# Editing a nanobody against an ArsR family regulator

The starting design is a 115-residue nanobody modelled against the helices and C-terminal tail of an ArsR family transcriptional regulator from a Desulfurococcaceae archaeon.

Target: MSTSKSEDSNVMSIVSKLIRVLQDSVKVEVIMTLVNEDMASFRLLSRRLRVNHKKLKSNLKPLLSCGIIEEVQIKVADGRVYRAYRLRDEAKRVLQKLLEEPAP

Starting design: QVQLVESGGALVQPGGSLRLSCAASGFTLTNGYLRWYRQAPGKEREWVAGMLSALGVTSYEDSVKGRFTISRDDARNTVYLQMNSLKPEDTAVYYCNVLRRNEYWGQGTQVTVSS

Predicted complex (target, then binder):
Amino acid sequence: MSTSKSEDSNVMSIVSKLIRVLQDSVKVEVIMTLVNEDMASFRLLSRRLRVNHKKLKSNLKPLLSCGIIEEVQIKVADGRVYRAYRLRDEAKRVLQKLLEEPAP
Amino acid sequence: QVQLVESGGALVQPGGSLRLSCAASGFTLTNGYLRWYRQAPGKEREWVAGMLSALGVTSYEDSVKGRFTISRDDARNTVYLQMNSLKPEDTAVYYCNVLRRNEYWGQGTQVTVSS
């Protein structure tokens, strides 16, 4: 079921979620890191934001649950697999517009 | 060309207040992610406050929450940091930062909180 009304509701839902999560100091910096990066590993986020693994995990969980970010698995040449995170496409598009568009 | 220029840094006593300004030229502050950072002597630069211009959503580092306020004046194309209840540990060079497609930095303004 896909209509322009459904897409508008989904965009507004994403905006509402961003308003809430961008008020949190760790979550906002996760999101702003990911808008600049195609994706980031857990280790890179922990190092960049200077948060321990427990604090980072607790902040990623709500972002995953509400659909702002997604977890991806990256397989490197030696066969190891590690977890990485990226903004979901719709959330990234909404956020990029908010960064480029004038304030009302 | 894009420029961010901070001003308003001063020497103040503990408990005092100060308002920092960051004037932008070459683009408007009506969009982007507006930030204040600070760097104390011998420490790394740390994030202090941010505002997503399009939505007016603000966020603060825990140690400044309730004391500092980020705001924007569109007519002056300026972002502010109102700092109240200042403490010696707020002593630092404060930097303005704007994230859009690119990231832009000012050159900083010194704030010193001392008796």
């Amino acid at each position: 079921m896909s209509t322009s009304k459904s897409e508008d509701s989904n965009v507004m839902s994403i905006v509402s979620k961003l308003i809430r999560v961008l008020q949190d100091s760790v979550k906002v910096e996760v999101i702003m890191t990911l808008v600049n990066e195609d994706m980031a590993s857990f280790r890179l986020l922990s190092r960049r934001l200077r948060v321990n693994h427990k604090k980072l995990k607790s902040n990623l969980k709500p972002l995953l649950s509400c659909g702002i970010i997604e977890e991806v698995q990256i397989k490197v040449a030696d066969g190891r697999v590690y977890r990485a995170y990226r903004l979901r496409d719709e959330a990234k598009r909404v956020l990029q517009k908010l960064l480029e568009e004038p304030a009302p | 060309q894009v420029q961010l220029v901070e001003s308003g840094g001063a020497l103040v006593q503990p408990g005092g207040s100060l308002r920092l300004s960051c004037a932008a030229s070459g683009f408007t502050l009506t969009n982007g992610y507006l930030r204040w950072y600070r760097q104390a002597p011998g420490k790394e630069r740390e994030w202090v406050a941010g505002m997503l211009s399009a939505l007016g959503v603000t966020s603060y580092e825990d140690s400044v929450k309730g004391r500092f306020t980020i705001s924007r004046d569109d007519a002056r194309n300026t972002v502010y940091l109102q700092m109240n209840s200042l403490k010696p540990e707020d002593t630092a060079v404060y930097y303005c930062n704007v994230l859009r497609r690119n990231e832009y930095w000012g050159q900083g303004t010194q704030v010193t909180v001392s008796s």

All structures and outcomes here are computed predictions, untested by experiment. Numbering is sequential along each chain, not an antibody scheme.

The binder's CDR2 loop covers a hydrophobic patch formed by target V15, I19, L22 and L98, while CDR1 meets the tail. Binder R35 and E44 form salt bridges with target E29 and R50, respectively. Each design edits the best binder so far, called the parent sequence.

## 1. T30→I, S59→Q

Q: Do T30→I and S59→Q improve binding over the parent sequence?

A: No, predicted binding declines. Binder position 30 loses its faint contact with the tail. Binder Q59 trades packing on target Q23 for S25 and V28, plus a hydrogen bond to the L22 backbone. Either edit could be responsible.

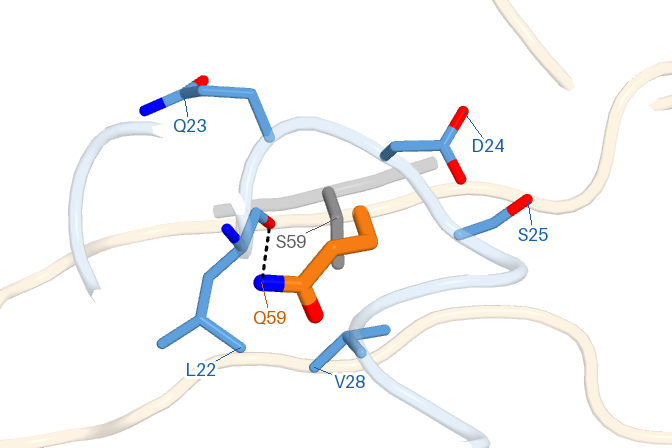
S59→Q near target L22, Q23, S25 and V28, with the old side chain gray, the new orange and target residues blue. In every panel, a dashed line is a polar contact in that particular model; the description keeps to bonds found in a majority of the models.

## 2. N31→I

Q: Does the N31→I design bind more or less avidly than the parent sequence?

A: Far less avidly, the prediction says. Binder N31 hydrogen-bonds to the backbone of target E100 and rests against E100 through P102. With isoleucine, no reliable pose emerges, perhaps because a branched, nonpolar side chain suits this acidic stretch poorly.

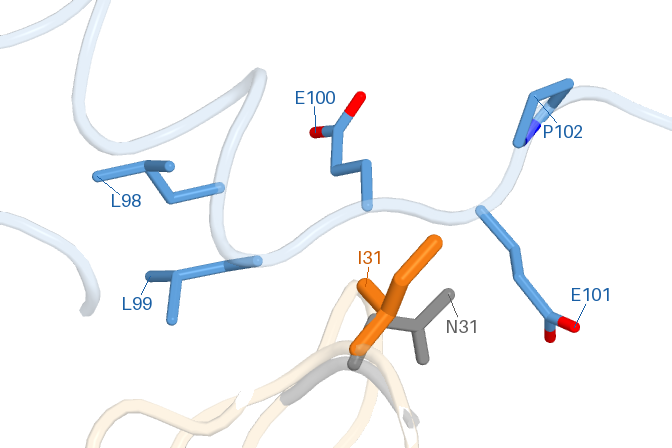
N31→I beside target E100, E101 and P102.

## 3. N31→Q, G32→V, A54→L

Q: Would N31→Q, G32→V and A54→L help or hurt?

A: They hurt predicted binding badly. In the parent sequence, binder G32 hydrogen-bonds backbone to backbone with target L99, and binder A54 lies against target L98. All three edits add bulk, so crowding is plausible, but there is no dependable structure to inspect.

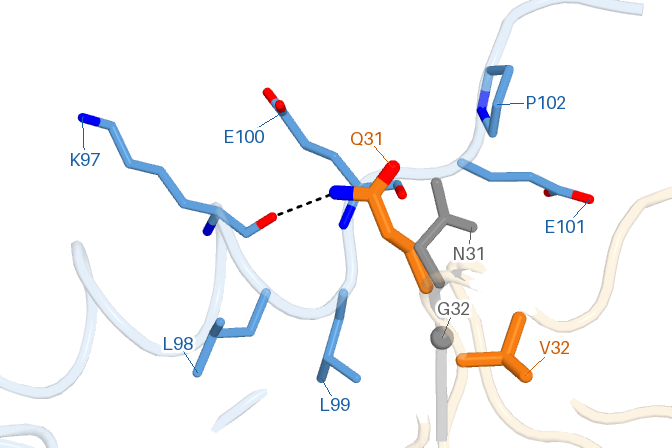
N31→Q and G32→V beside target K97 through P102.

## 4. Y33→L

Q: How does Y33→L affect affinity?

A: Predicted affinity falls sharply. Binder Y33 covers target V28 and M32, and the leucine design cannot be placed with confidence. Hydrophobicity alone seems a poor substitute for tyrosine's broad ring and hydroxyl.

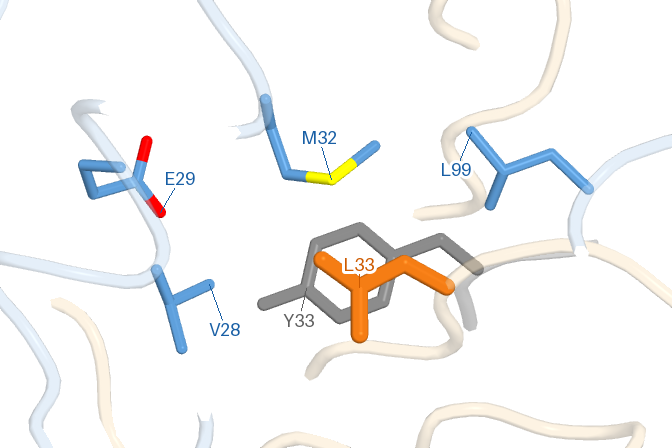
Y33→L beside target V28, E29 and M32.

## 5. N31→R, G32→Y, R101→K

Q: What happens if we go with N31→R, G32→Y and R101→K?

A: Modelled binding gets much weaker, with no settled pose. Binder R101 only grazes target E100, so suspicion falls on the two large side chains introduced where CDR1 meets the tail's backbone, though neither is tested alone.

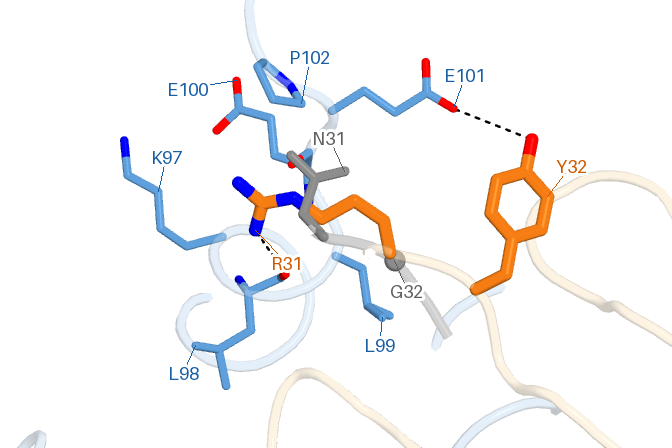
N31→R and G32→Y beside target K97 through P102.

## 6. T30→S, G32→S, R101→F

Q: Is binding improved by T30→S, G32→S and R101→F?

A: No, predicted binding declines steeply, and the pose is uncertain. Binder T30 and R101 have only marginal contacts to lose. Serine at 32 may disturb the backbone bond to target L99, or phenylalanine may suit acidic target E100 poorly.

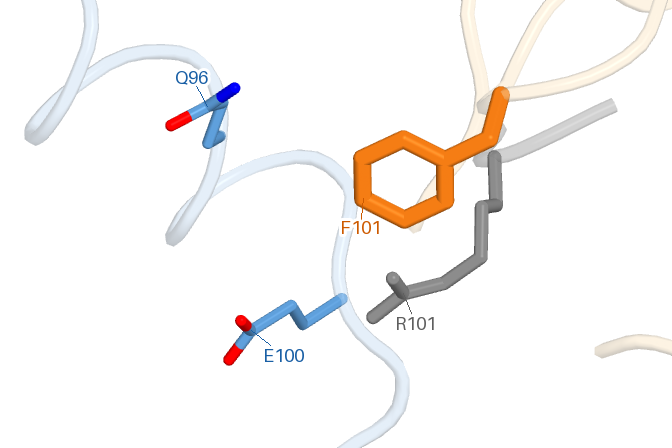
R101→F near target Q96 and E100.

## 7. L55→V

Q: Does L55→V make the binder hold more or less tightly?

A: Less tightly, in the model. Binder L55 nestles against target V15, I19 and L98, whereas valine only brushes V15 and L98. Being one carbon shorter, it probably lacks the reach to fill this patch.

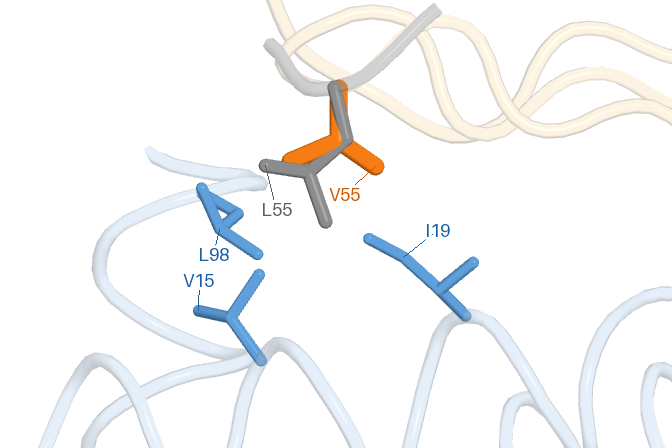
L55→V beside target V15, I19 and L98.

## 8. T30→I, G32→R, R35→K

Q: Do T30→I, G32→R and R35→K help or hurt the interaction?

A: They are predicted to hurt greatly, leaving no trustworthy pose. Arginine at 32 may crowd target L99, and lysine at 35, although still positive, may not reproduce the salt bridge to target E29. These effects cannot be separated.

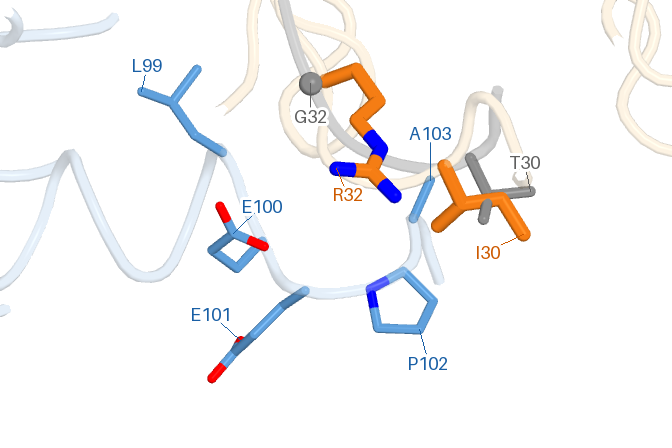
G32→R and T30→I, laid onto the earlier design's pose, near target L99 through A103.

## 9. L99→Q, R101→S

Q: What is the effect of L99→Q and R101→S on affinity?

A: Predicted affinity increases. In CDR3, binder Q99 replaces leucine's packing on target M32 with a hydrogen bond to that residue's backbone. Binder S101 makes hydrogen bonds to target E100, which arginine hardly reaches. Either polar pairing may explain the gain, and both edits are carried forward.

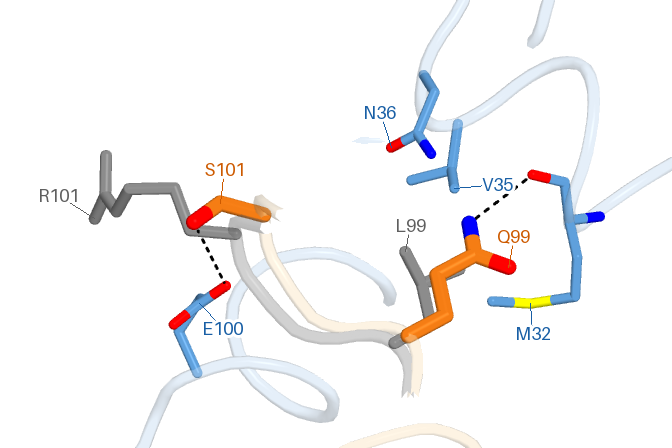
L99→Q and R101→S near target M32, V35, N36 and E100.

## 10. N31→G, S59→D

Q: What happens to binding with N31→G and S59→D?

A: It is expected to weaken drastically, and no clear pose remains. Glycine removes a side chain that now hydrogen-bonds to the target L98 backbone and contacts target E100 and E101. Aspartate puts a negative charge near target Q23 and D24, which may also be costly.

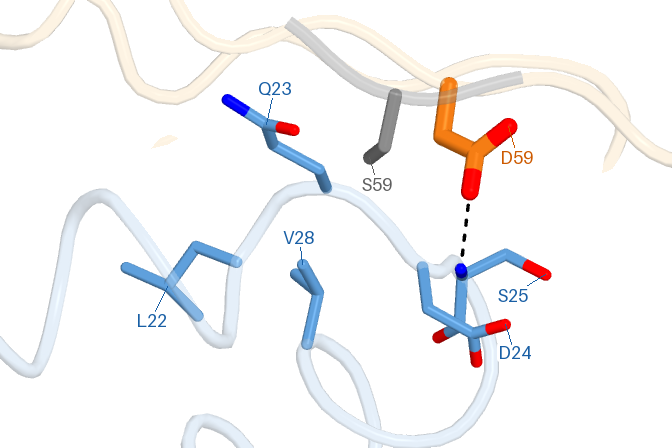
S59→D near target L22, Q23 and D24.

## 11. S53→V

Q: Does the S53→V design bind better than the parent sequence?

A: Yes, predicted binding improves. Binder S53 has no consistent partner, but valine offers a small nonpolar surface to target A103. Binder A54 also gains contact with target E101, and binder W47 with target V28, suggesting a snugger fit. The edit is kept.

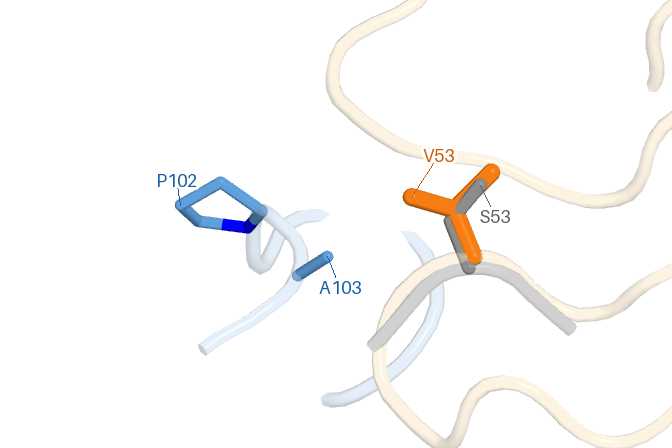
S53→V beside target P102 and A103.

## 12. A54→S

Q: Is binding more or less avid with A54→S?

A: Much less avid, as computed. Alanine sits against target L98 and E101, while serine only skims L98. The contacts gained in design 11 disappear, as does that of binder N31 with target E101. A hydroxyl may be hard to accommodate beside the target's leucine.

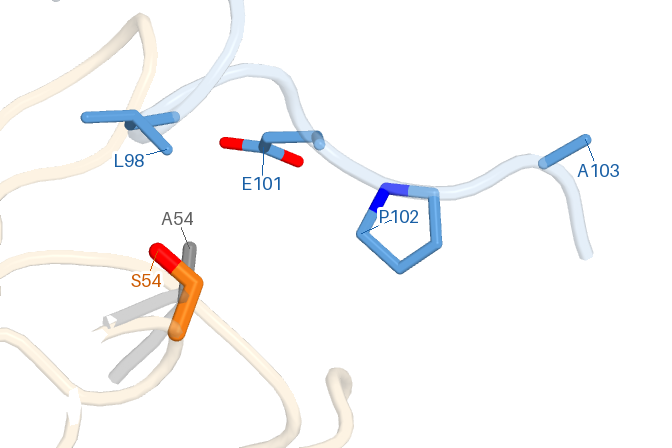
A54→S beside target L98 and E101.

## 13. L52→P, L55→F, S59→L

Q: Would L52→P, L55→F and S59→L help or hurt?

A: They hurt severely in the prediction, which yields no convincing pose. Binder L52 and L55 both lean on target L98, and binder S59 now hydrogen-bonds to the target L22 backbone. Proline may distort CDR2, phenylalanine may overfill the patch, and leucine's side chain cannot hydrogen-bond.

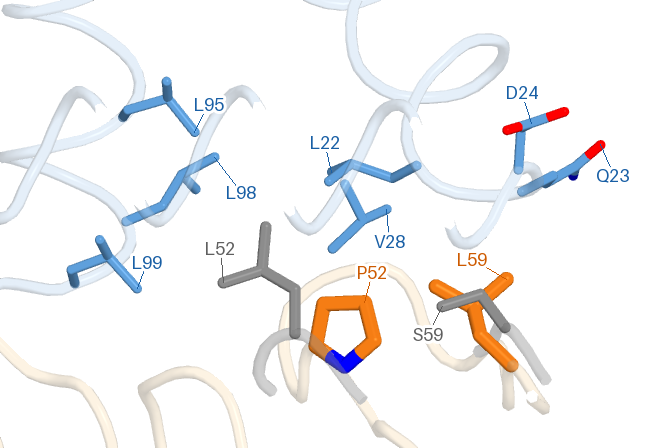
S59→L and L52→P near target L22, Q23 and L98.

## 14. T30→N, L52→Y, V57→G

Q: How does affinity respond to T30→N, L52→Y and V57→G?

A: Computed affinity drops heavily, and the binder's placement is unresolved. Glycine strips away the side chain covering target I19, L22 and Q23, while tyrosine may be too large beside target L98. No single edit can be blamed.

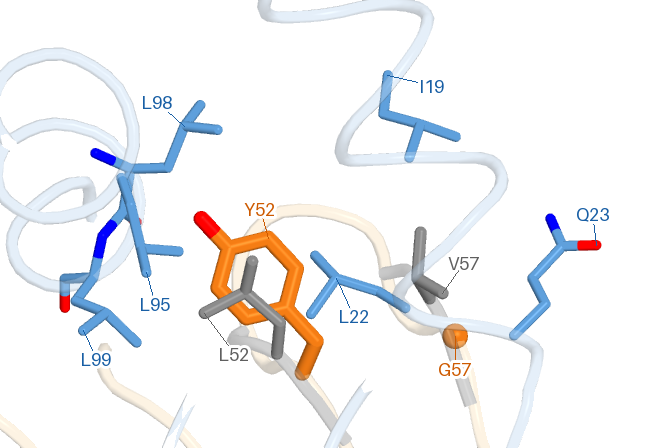
L52→Y and V57→G near target I19, L22, Q23 and L98.

## 15. Y33→L, V53→F, A54→R

Q: What happens if we combine Y33→L, V53→F and A54→R?

A: Predicted binding gets far weaker. Binder L33 keeps target M32 but loses V28 and the hydrogen bond tyrosine now makes to E29. Binder F53 lets go of target A103, and binder R54 retains only target L98. A new salt bridge from binder R100 to target E101 apparently cannot compensate.

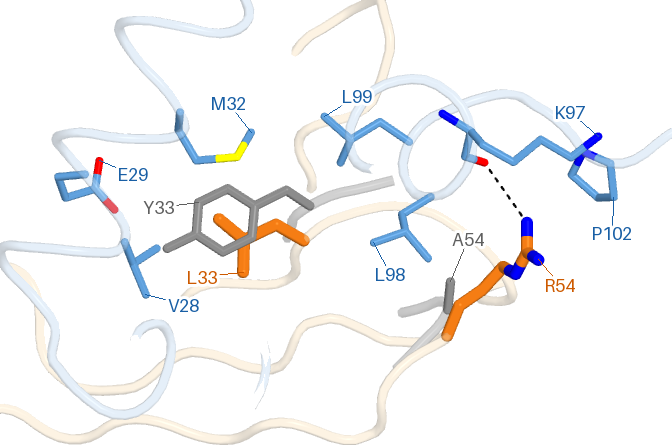
Y33→L and A54→R near target V28, E29, M32 and L98.

## 16. N31→K, G32→A, L52→V

Q: Do N31→K, G32→A and L52→V improve on the parent sequence?

A: Yes, modelled binding improves. Binder K31 lies along target L98, L99 and E100, where its long, positively tipped chain may suit both leucines and acid. Binder position 52 switches from target L98 to L22, and binder L55 regains target I19. Positions 31 and 32 lose their hydrogen bonds and binder V53 leaves target A103, so contacts only partly explain the gain. All three edits are carried forward together.

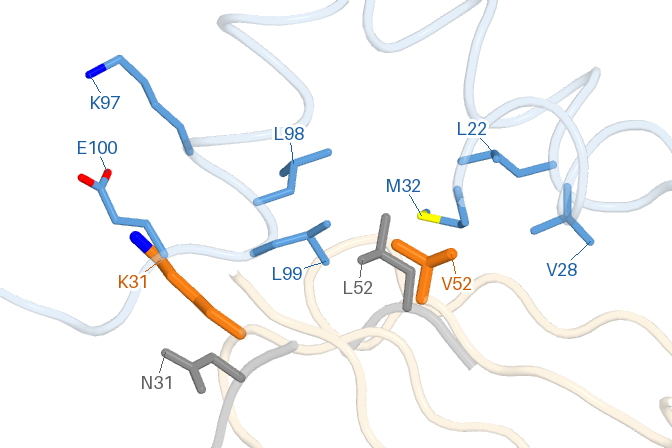
N31→K and L52→V near target L22, L98, L99 and E100.

## 17. T58→V

Q: Does the T58→V design bind more or less avidly?

A: About equally avidly, by prediction. Threonine and valine have similar shapes, and both merely graze target Q23. The parent sequence keeps threonine.

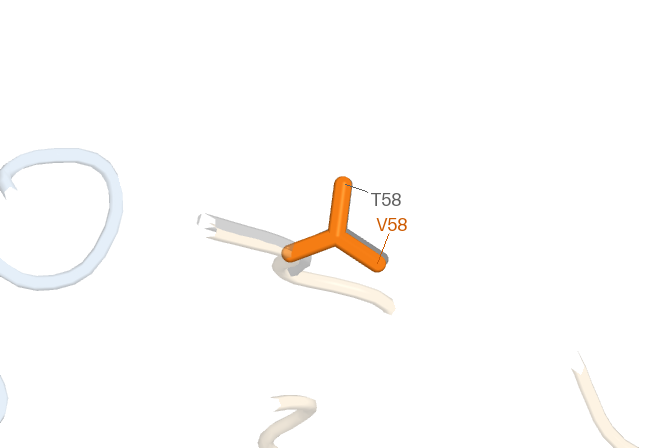
T58→V, with no target residue close enough to draw.

## 18. V57→M

Q: Would V57→M help or hurt the interaction?

A: It is predicted to hurt a great deal. Methionine retains target I19 and Q23 but loses L22. Binder K31, V52 and S59 also lose contact with target L98, L22 and Q23, respectively, suggesting that the longer chain shifts the binder.

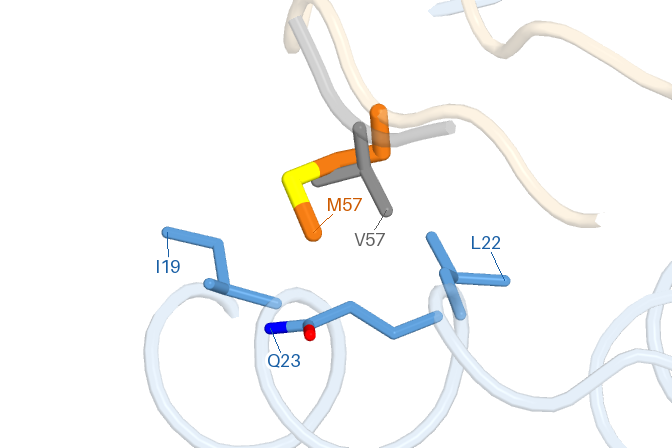
V57→M beside target I19, L22 and Q23.

## What this target wants

The best binder is design 16, which carries N31→K, G32→A, L52→V, S53→V, L99→Q and R101→S. It is predicted to bind far better than the start, with a confidently modelled interface.

Final design: QVQLVESGGALVQPGGSLRLSCAASGFTLTKAYLRWYRQAPGKEREWVAGMVVALGVTSYEDSVKGRFTISRDDARNTVYLQMNSLKPEDTAVYYCNVQRSNEYWGQGTQVTVSS

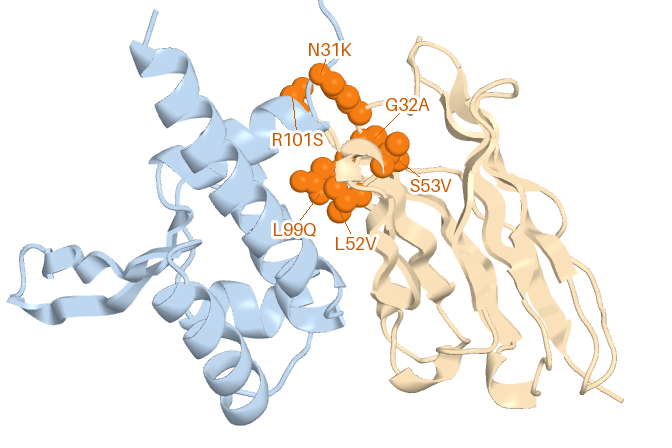
The final complex, with the target pale blue, the binder pale orange and side chains that differ from the start as orange spheres.

The predictions favor closely sized aliphatic side chains over the target's I19, L22 and L98 patch. Single edits support alanine over serine at binder position 54, leucine over valine at 55, valine over methionine at 57, and valine over serine at nearby 53.

They also favor binder Y33 across target V28 and M32, joining binder R35 and W47 around target E29. Salt bridges link binder E44 to target R50 and binder R100 to target E101. Binder K31, A32, V52 and the polar pair Q99 and S101 are supported only as groups.

The predictions argue against isoleucine at binder position 31 and leucine at 33. Less certainly, since these edits never appear alone, they discourage anything larger than alanine at 32, proline or tyrosine at 52, and glycine at 57.